The target was calcium-independent phospholipase A2-gamma from the Fusarium fujikuroi species complex.

Target sequence: MEKLILLDELGKCYNYAGEYEKAIASLDMGIDAAESKIAKDGPLLIGIKNNLAYAYEQKGEHKKSITLLEETLPIQQRKILGKTHFDTLKIQVYLIEQYCKIKEFTKAIALLEELVPIQRKVLGQIHKKTTSSENYLAELYLENRNVYTALKLYEHIISMR

Starting minibinder: MYTEKEIDEFLNYMLIALFMASDDYKDFDEEEQYELKEEIKEYLKQGYTKEEIKEILLEKFEQ

In silico complex, binder last:
């Protein structure tokens, strides 16, 4: 347990330092040591995998990062913290960004559609960040050829101003 | 008097609001979350409403 925590902390430090190959090595060691010892869906192992996903993204290995986040997000939502917990939303935002980078717009739209209502509730309809996310969602709809949906969203944005 | 659960729920709400309001998606480490929780407790003890605390904290952390 203590070694796993130290390997995770070391991997986080390497990520902060921009030493992504070393972060991956440390976090892989943590996963190898953990998989026979702790729950596959426990918070420590999920945290290690999320930190590993960050390191892969920084090295440009987007699909490896996405694969990890697609594994961890449902577990975080269902078993650990729930859909409306701060740490769950952080993973969700990060995954939206990854999907956009590899042009998986349908998947990005699905997650952003979950996020925008939360932003409206906590910041309000006219807050600059709420509007910015709605504009981004509308742009994704256009990229995905959902023109009518984009139009309705733009009309909504204008009506709130 | 607020229960510890009620304070934790409001802390989670405030972390989400501050994260989504920031241009860089402000992340809070465990120490920063503890400090924010204690700040929230102090405002509640002084009689501030949750909406007032939200306005104060959003202004403090926005650019």
């Amino acid at each position: 347990m203590e070694k796993l925590i130290l390997l995770d902390e070391l991997g986080k430090c390497y990520n902060y330092a921009g030493e992504y190959e070393k972060a991956i090595a440390s976090l892989d060691m943590g996963i190898d040591a953990a998989e026979s010892k702790i729950a596959k869906d426990g918070p420590l192992l999920i945290g290690i995998k999320n930190n590993l996903a960050y390191a892969y993204e920084q090295k440009g290995e987007h699909k490896k990062s996405i694969t990890l986040l697609e594994e961890t997000l449902p577990i975080q939502q269902r078993k650990i913290l729930g859909k409306t917990h701060f740490d769950t939303l952080k993973i969700q935002v990060y995954l939206i960004e990854q999907y956009c980078k590899i042009k998986e717009f349908t998947k990005a739209i699905a997650l952003l559609e979950e996020l925008v209502p939360i932003q409206r509730k906590v910041l309000g309809q006219i807050h600059k960040k709420t509007t910015s996310s709605e504009n981004y969602l509308a742009e994704l709809y256009l990229e995905n050829r959902n023109v009518y949906t984009a139009l309705k969203l733009y009309e909504h944005i204008i009506s709130m101003r | 008097m607020y229960t510890e659960k009620e304070i934790d729920e409001f802390l989670n709400y405030m972390l989400i609001a501050l994260f989504m309001a920031s241009d860089d998606y402000k992340d809070f480490d465990e120490e920063e979350q503890y400090e924010l929780k204690e700040e929230i407790k102090e405002y509640l003890k002084q009689g501030y409403t949750k909406e007032e605390i939200k306005e104060i904290l959003l202004e403090k952390f926005e650019q």

All structures and outcomes here were computed predictions, and none came from an assay.

The binder mutations E4K, T49S and L58V were predicted to be tolerated, leaving the starting design in place. Positions 4 and 49 had no steady target contact before or after. The shorter V58 lost only a marginal touch on target L123, so little seemed to depend on it.

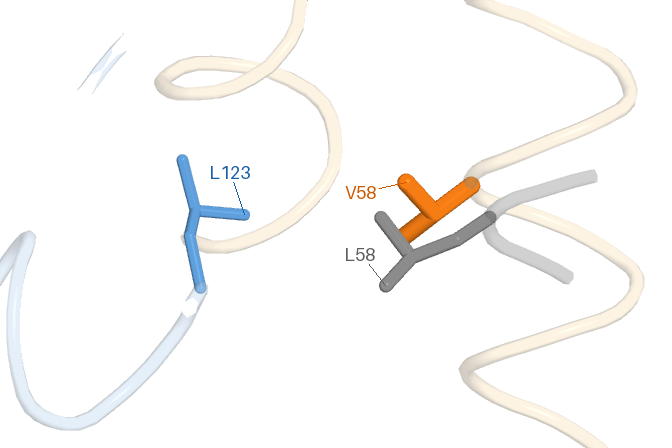
L58V beside target L123, with the old side chain gray, the new one orange and the target blue. Throughout, dashed lines are the polar contacts of just the one model drawn; some don't hold up in repeat predictions, and the text doesn't count them.

A variant with N12L, L15P and F19S was far inferior by the score and had no reliable pose. In binder helix 1, N12 had hydrogen-bonded to the backbone of target T84 and F86, L15 had rested on F86, and F19 had covered F86, K90 and V93. Leucine cannot make those side-chain bonds, proline disrupts helices and serine offers little packing, so any could have contributed.

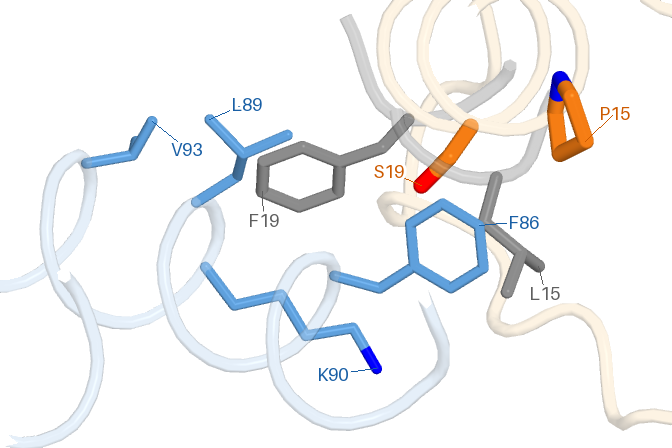
F19S and L15P with target F86, L89, K90 and V93.

Together, A17S, F28H and K54L were predicted to be damaging, and the pose became uncertain. Binder A17 had lain against target V122, loop residue F28 had grazed F86, and K54 in helix 3 had hydrogen-bonded to the V122 backbone. Making the first two more polar or removing the lysine's donor might have been responsible.

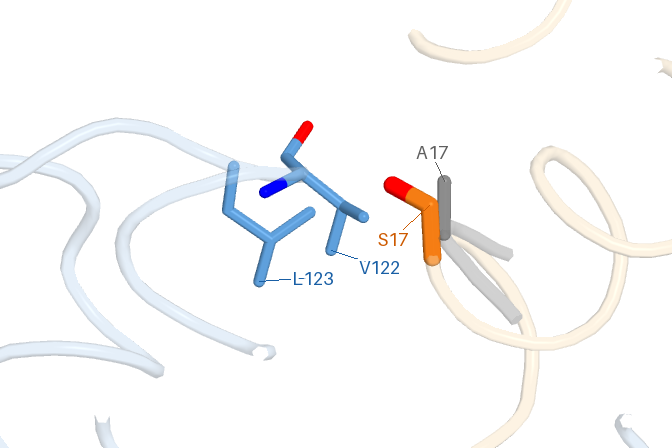
A17S near target V122 and L123, with the variant laid onto the earlier pose.

L15I, K54E and L58A gave an inferior score and no dependable pose. Glutamate could not replace the lysine's donation to the target V122 backbone, though reshaping the contact with F86 or withdrawing from L123 may also have mattered.

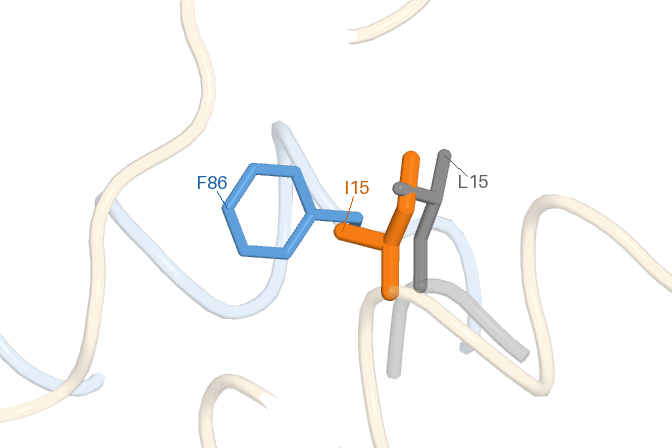
L15I beside target F86.

The combination I16Y, F19W and M20Q was predicted to be severely damaging. No convincing pose emerged. These helix 1 positions had covered a largely hydrophobic target patch including F86, L89, V93, L115, I118 and V122. Larger rings may have crowded it, and glutamine was probably too polar.

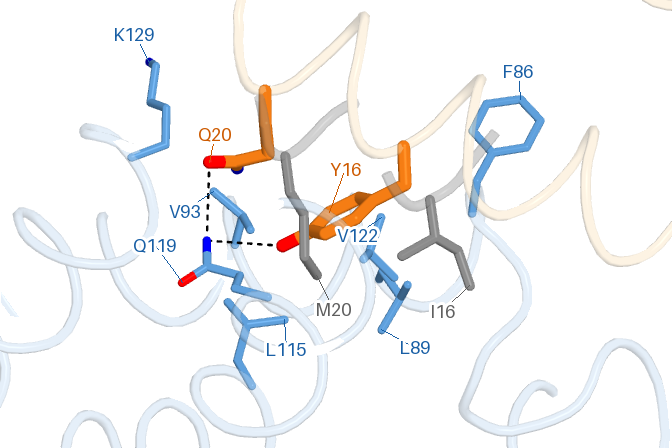
I16Y and M20Q among target F86, L89, V93, L115, Q119, V122 and K129.

Q33R was predicted to be advantageous and gave the best design so far. In binder helix 2, glutamine had only brushed target F86 and D87. The longer, positive arginine packed against F86 and formed a salt bridge with D87, apparently outweighing its proximity to the like-charged K90.

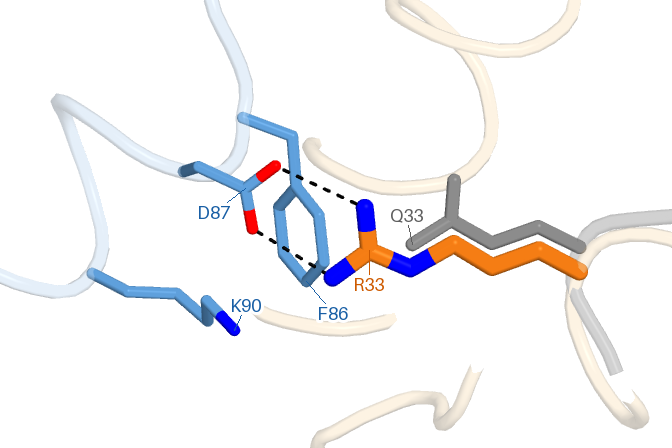
Q33R with target F86, D87 and K90.

N12I alone was far inferior by the score and left no credible pose. Asparagine had nestled against target H85 while bonding to the backbone of T84 and F86. Isoleucine has no amide, suggesting that this target loop needed a hydrogen-bonding partner.

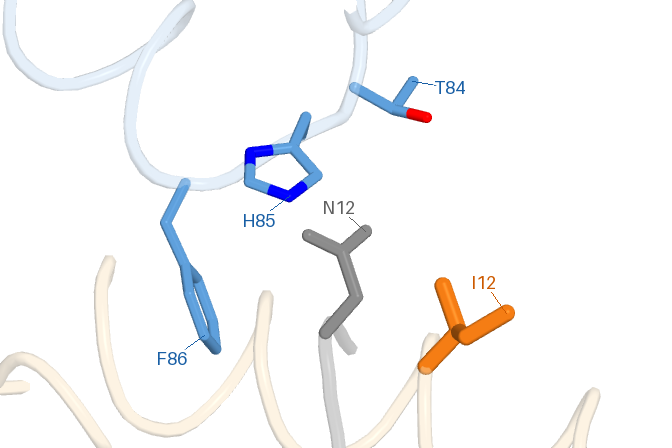
N12I with target T84, H85 and F86.

For N12L, Y13T and M20D, the prediction was heavy damage, with the pose unresolved. Besides losing the asparagine, the variant removed the ring that had leaned on target V122. It also put a charge where methionine had packed among L89, L115, Q119 and L123, probably an unfavorable place to bury one.

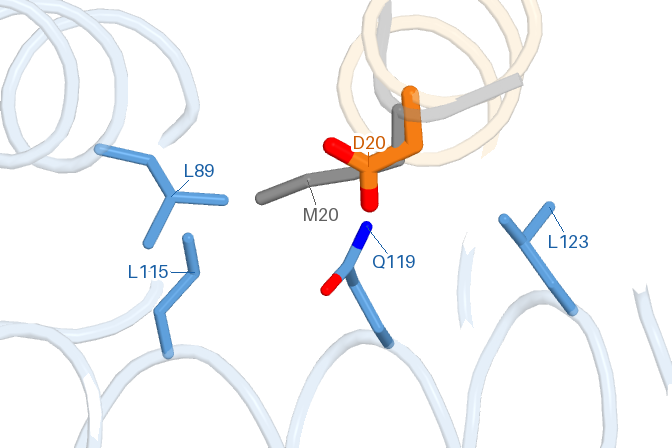
M20D near target L89, L115, Q119 and L123, with the variant laid onto the earlier pose.

F19M, Y25I and D29W made a variant that was superior by the score and became the best design so far. Flexible M19 kept the phenylalanine's contacts and added target L89. In the binder loop, I25 reached beyond target V93 to Y94 and E97, while W29 lay on target N15 and Y16, where aspartate had made no steady contact. Binder E30 gained a salt bridge to target K12, although binder E30 and D27 also neared the acidic target E9 and D87, respectively. Broader packing plausibly helped, but no mutation could be credited alone.

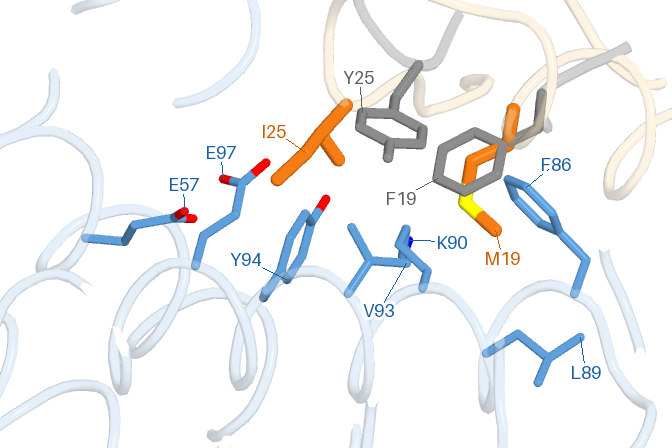
F19M and Y25I with target E57, F86, L89, K90, V93, Y94 and E97.

M19Y, D27F and W29S were predicted to be strongly damaging. Y19 no longer reached target L89, F27 traded a salt bridge with K90 for packing on target Y16, and S29 lost the tryptophan's contacts. Binder M20 also gave up its backbone bond to Q119 and shifted from L123 to I118. The new contacts apparently did not make up for these losses.

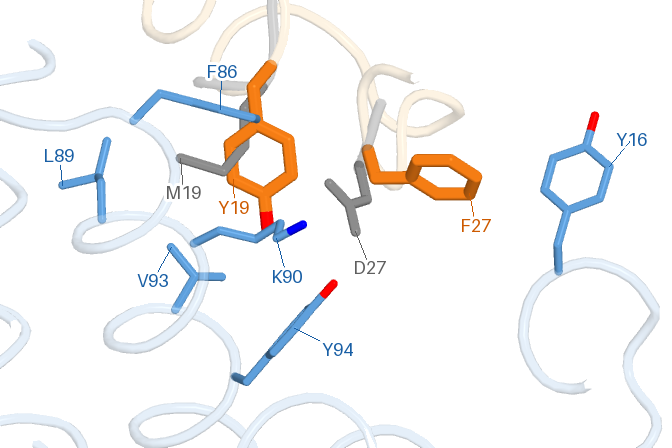
M19Y and D27F with target Y16, F86, L89, K90, V93 and Y94.

The variant carrying Y13M, S22V and I25L was inferior by the score. M13 still met target V122, but the binder's position 22 lost a backbone hydrogen bond to K129, and L25 left V93, Y94 and E97. Binder M20 again lost its bond to Q119. Since leucine is also hydrophobic, side-chain shape or loop conformation may have mattered.

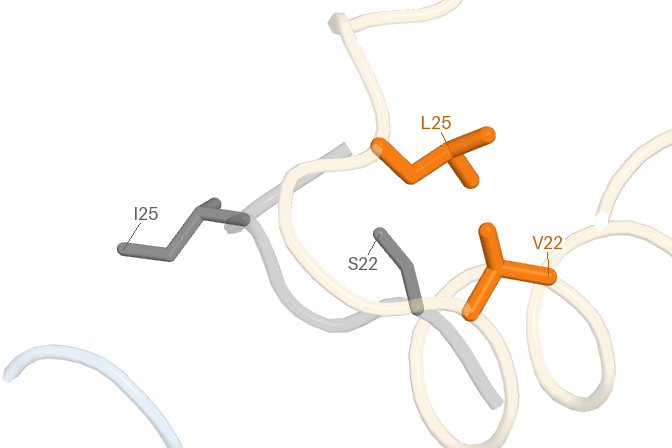
I25L and S22V, with the old binder laid onto the new pose and no target residue close enough to draw.

Y13K, L15N and E30Q were predicted to be very damaging, and no pose could be trusted. Polar side chains replaced those packing on target V122 and F86, and neutral glutamine could not keep the salt bridge to target K12. Their separate costs were unknown.

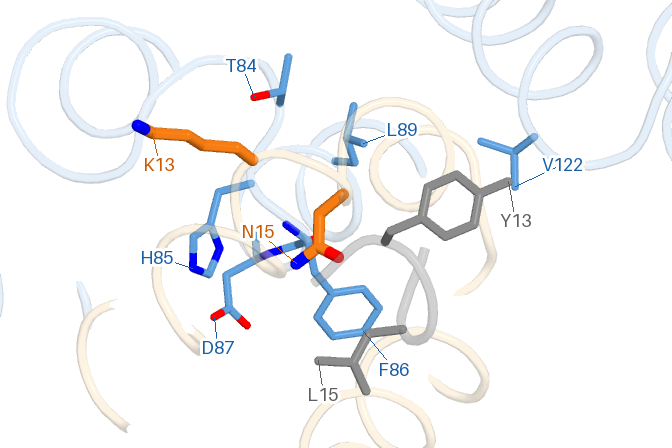
Y13K and L15N near target T84, H85, F86, D87, L89 and V122, with the variant laid onto the earlier pose.

By the score, the single mutation F28A was far inferior. The ring had packed on target F86 in the best design so far, whereas alanine made no steady contact. Neighboring binder D27 also lost its salt bridge to K90, so the ring may have both covered F86 and positioned the loop.

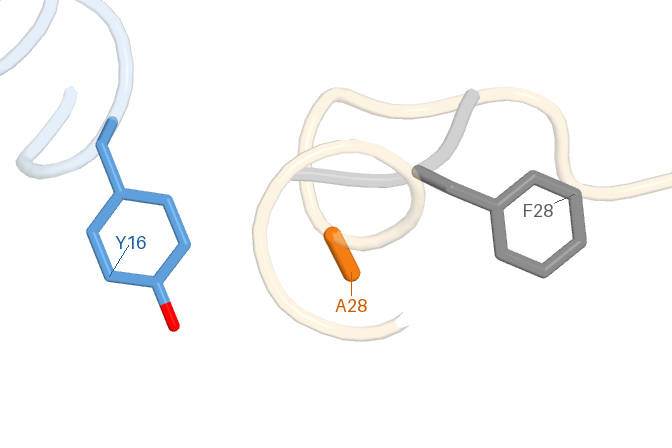
F28A and target Y16, with the old binder laid onto the new pose.

I16Y, I25D and W29G were predicted to be highly damaging and yielded no reliable pose. Tyrosine may have been too bulky against target F86 and L89. Aspartate put a negative charge where isoleucine had met V93, Y94 and the acidic E97, and glycine removed the ring covering target N15 and Y16.

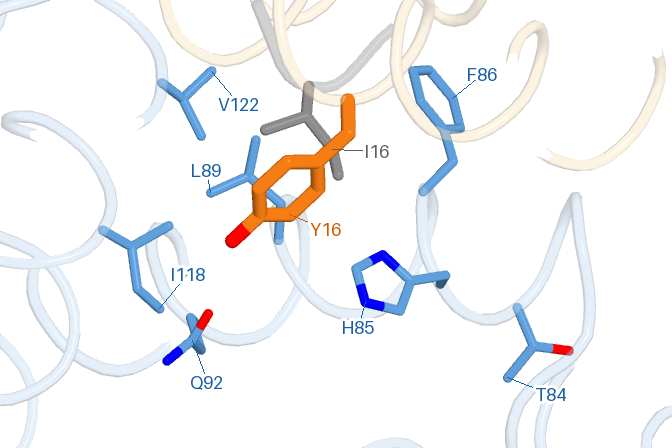
I16Y among target T84, H85, F86, L89, Q92, I118 and V122.

With N12R, Y13F and M19S, the variant was far inferior by the score and its placement was uncertain. Arginine can donate hydrogen bonds but probably could not match asparagine's compact fit to the target backbone. Serine was likely too small to span target F86, L89, K90 and V93, while the effect of losing the tyrosine hydroxyl was unclear.

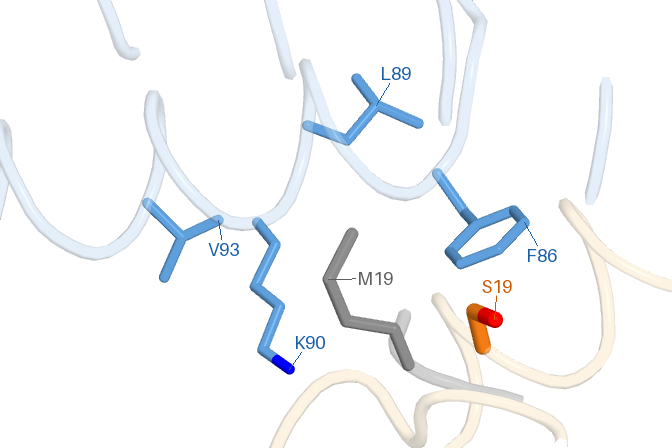
M19S with target F86, L89, K90 and V93.

M20L, K26P and D27Q were predicted to be advantageous, giving a new best design so far. L20 kept target L115 and Q119, including the backbone bond, and exchanged L123 for I118. P26 only skimmed F86 and K90 but may have stiffened the loop. Q27 gave up the K90 salt bridge and shed the like-charge clash with D87. It packed on target Y54, hydrogen-bonded to Y94 and made a backbone bond to K90. The gain could not be assigned to one mutation.

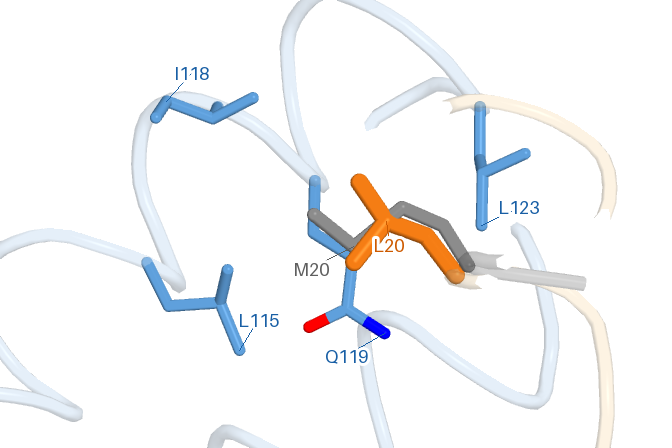
M20L with target L115, I118, Q119 and L123.

I16N, A21E and E62A were far inferior by the score, without a dependable pose. Asparagine and glutamate brought polar groups to sites that had packed on target F86, L89 and L123, probably a poor match. Alanine in helix 3 could not retain the hydrogen bond to target H127.

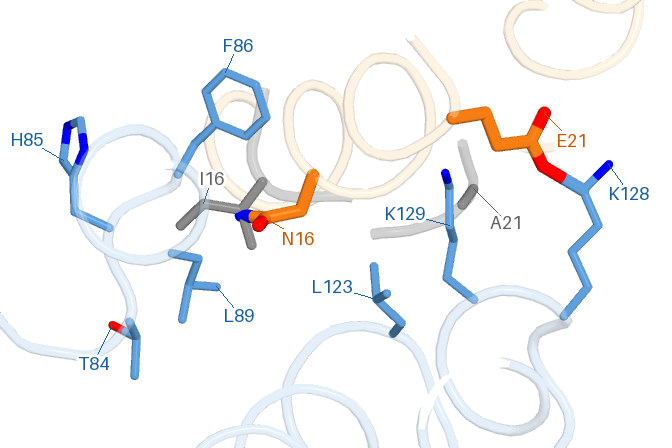
I16N and A21E with target T84, H85, F86, L89, L123, K128 and K129.

The best design overall carried F19M, M20L, Y25I, K26P, D27Q, D29W and Q33R. It was far superior to the start by the score, and its interface was predicted with confidence.

Final sequence: MYTEKEIDEFLNYMLIALMLASDDIPQFWEEERYELKEEIKEYLKQGYTKEEIKEILLEKFEQ

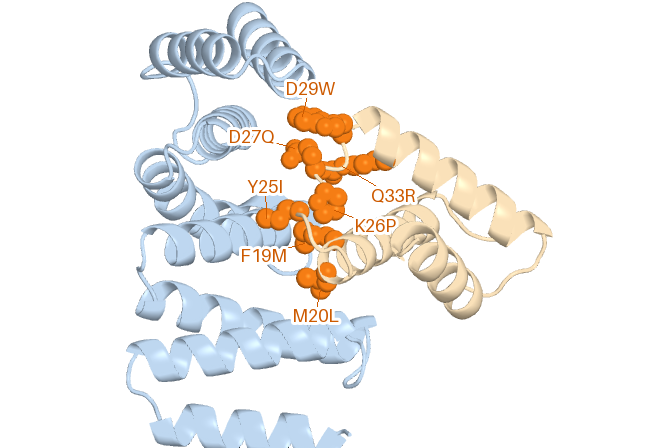
The final complex, with the target pale blue, the binder pale orange and the changed side chains as orange spheres.

The predictions favored a binder that surrounded target F86 and covered the hydrophobic surface beside it. Single mutations gave the clearest evidence, supporting binder N12 for backbone hydrogen bonds, F28 for aromatic packing and R33 for a positive charge beside target D87.

Evidence elsewhere came from combined mutations. It favored aliphatic side chains at binder positions 15, 16, 19, 20 and 25, small A21 against target L123, a neutral amide at 27 near target Y94, and tryptophan at 29 over target N15, Y16 and Y54. Binder K54 and E62 supplied flanking hydrogen bonds. The predictions disfavored variants that replaced N12, shrank the rings at 28 or 29, put tyrosine or tryptophan at 16 or 19, or brought polar or charged groups onto the hydrophobic face of helix 1.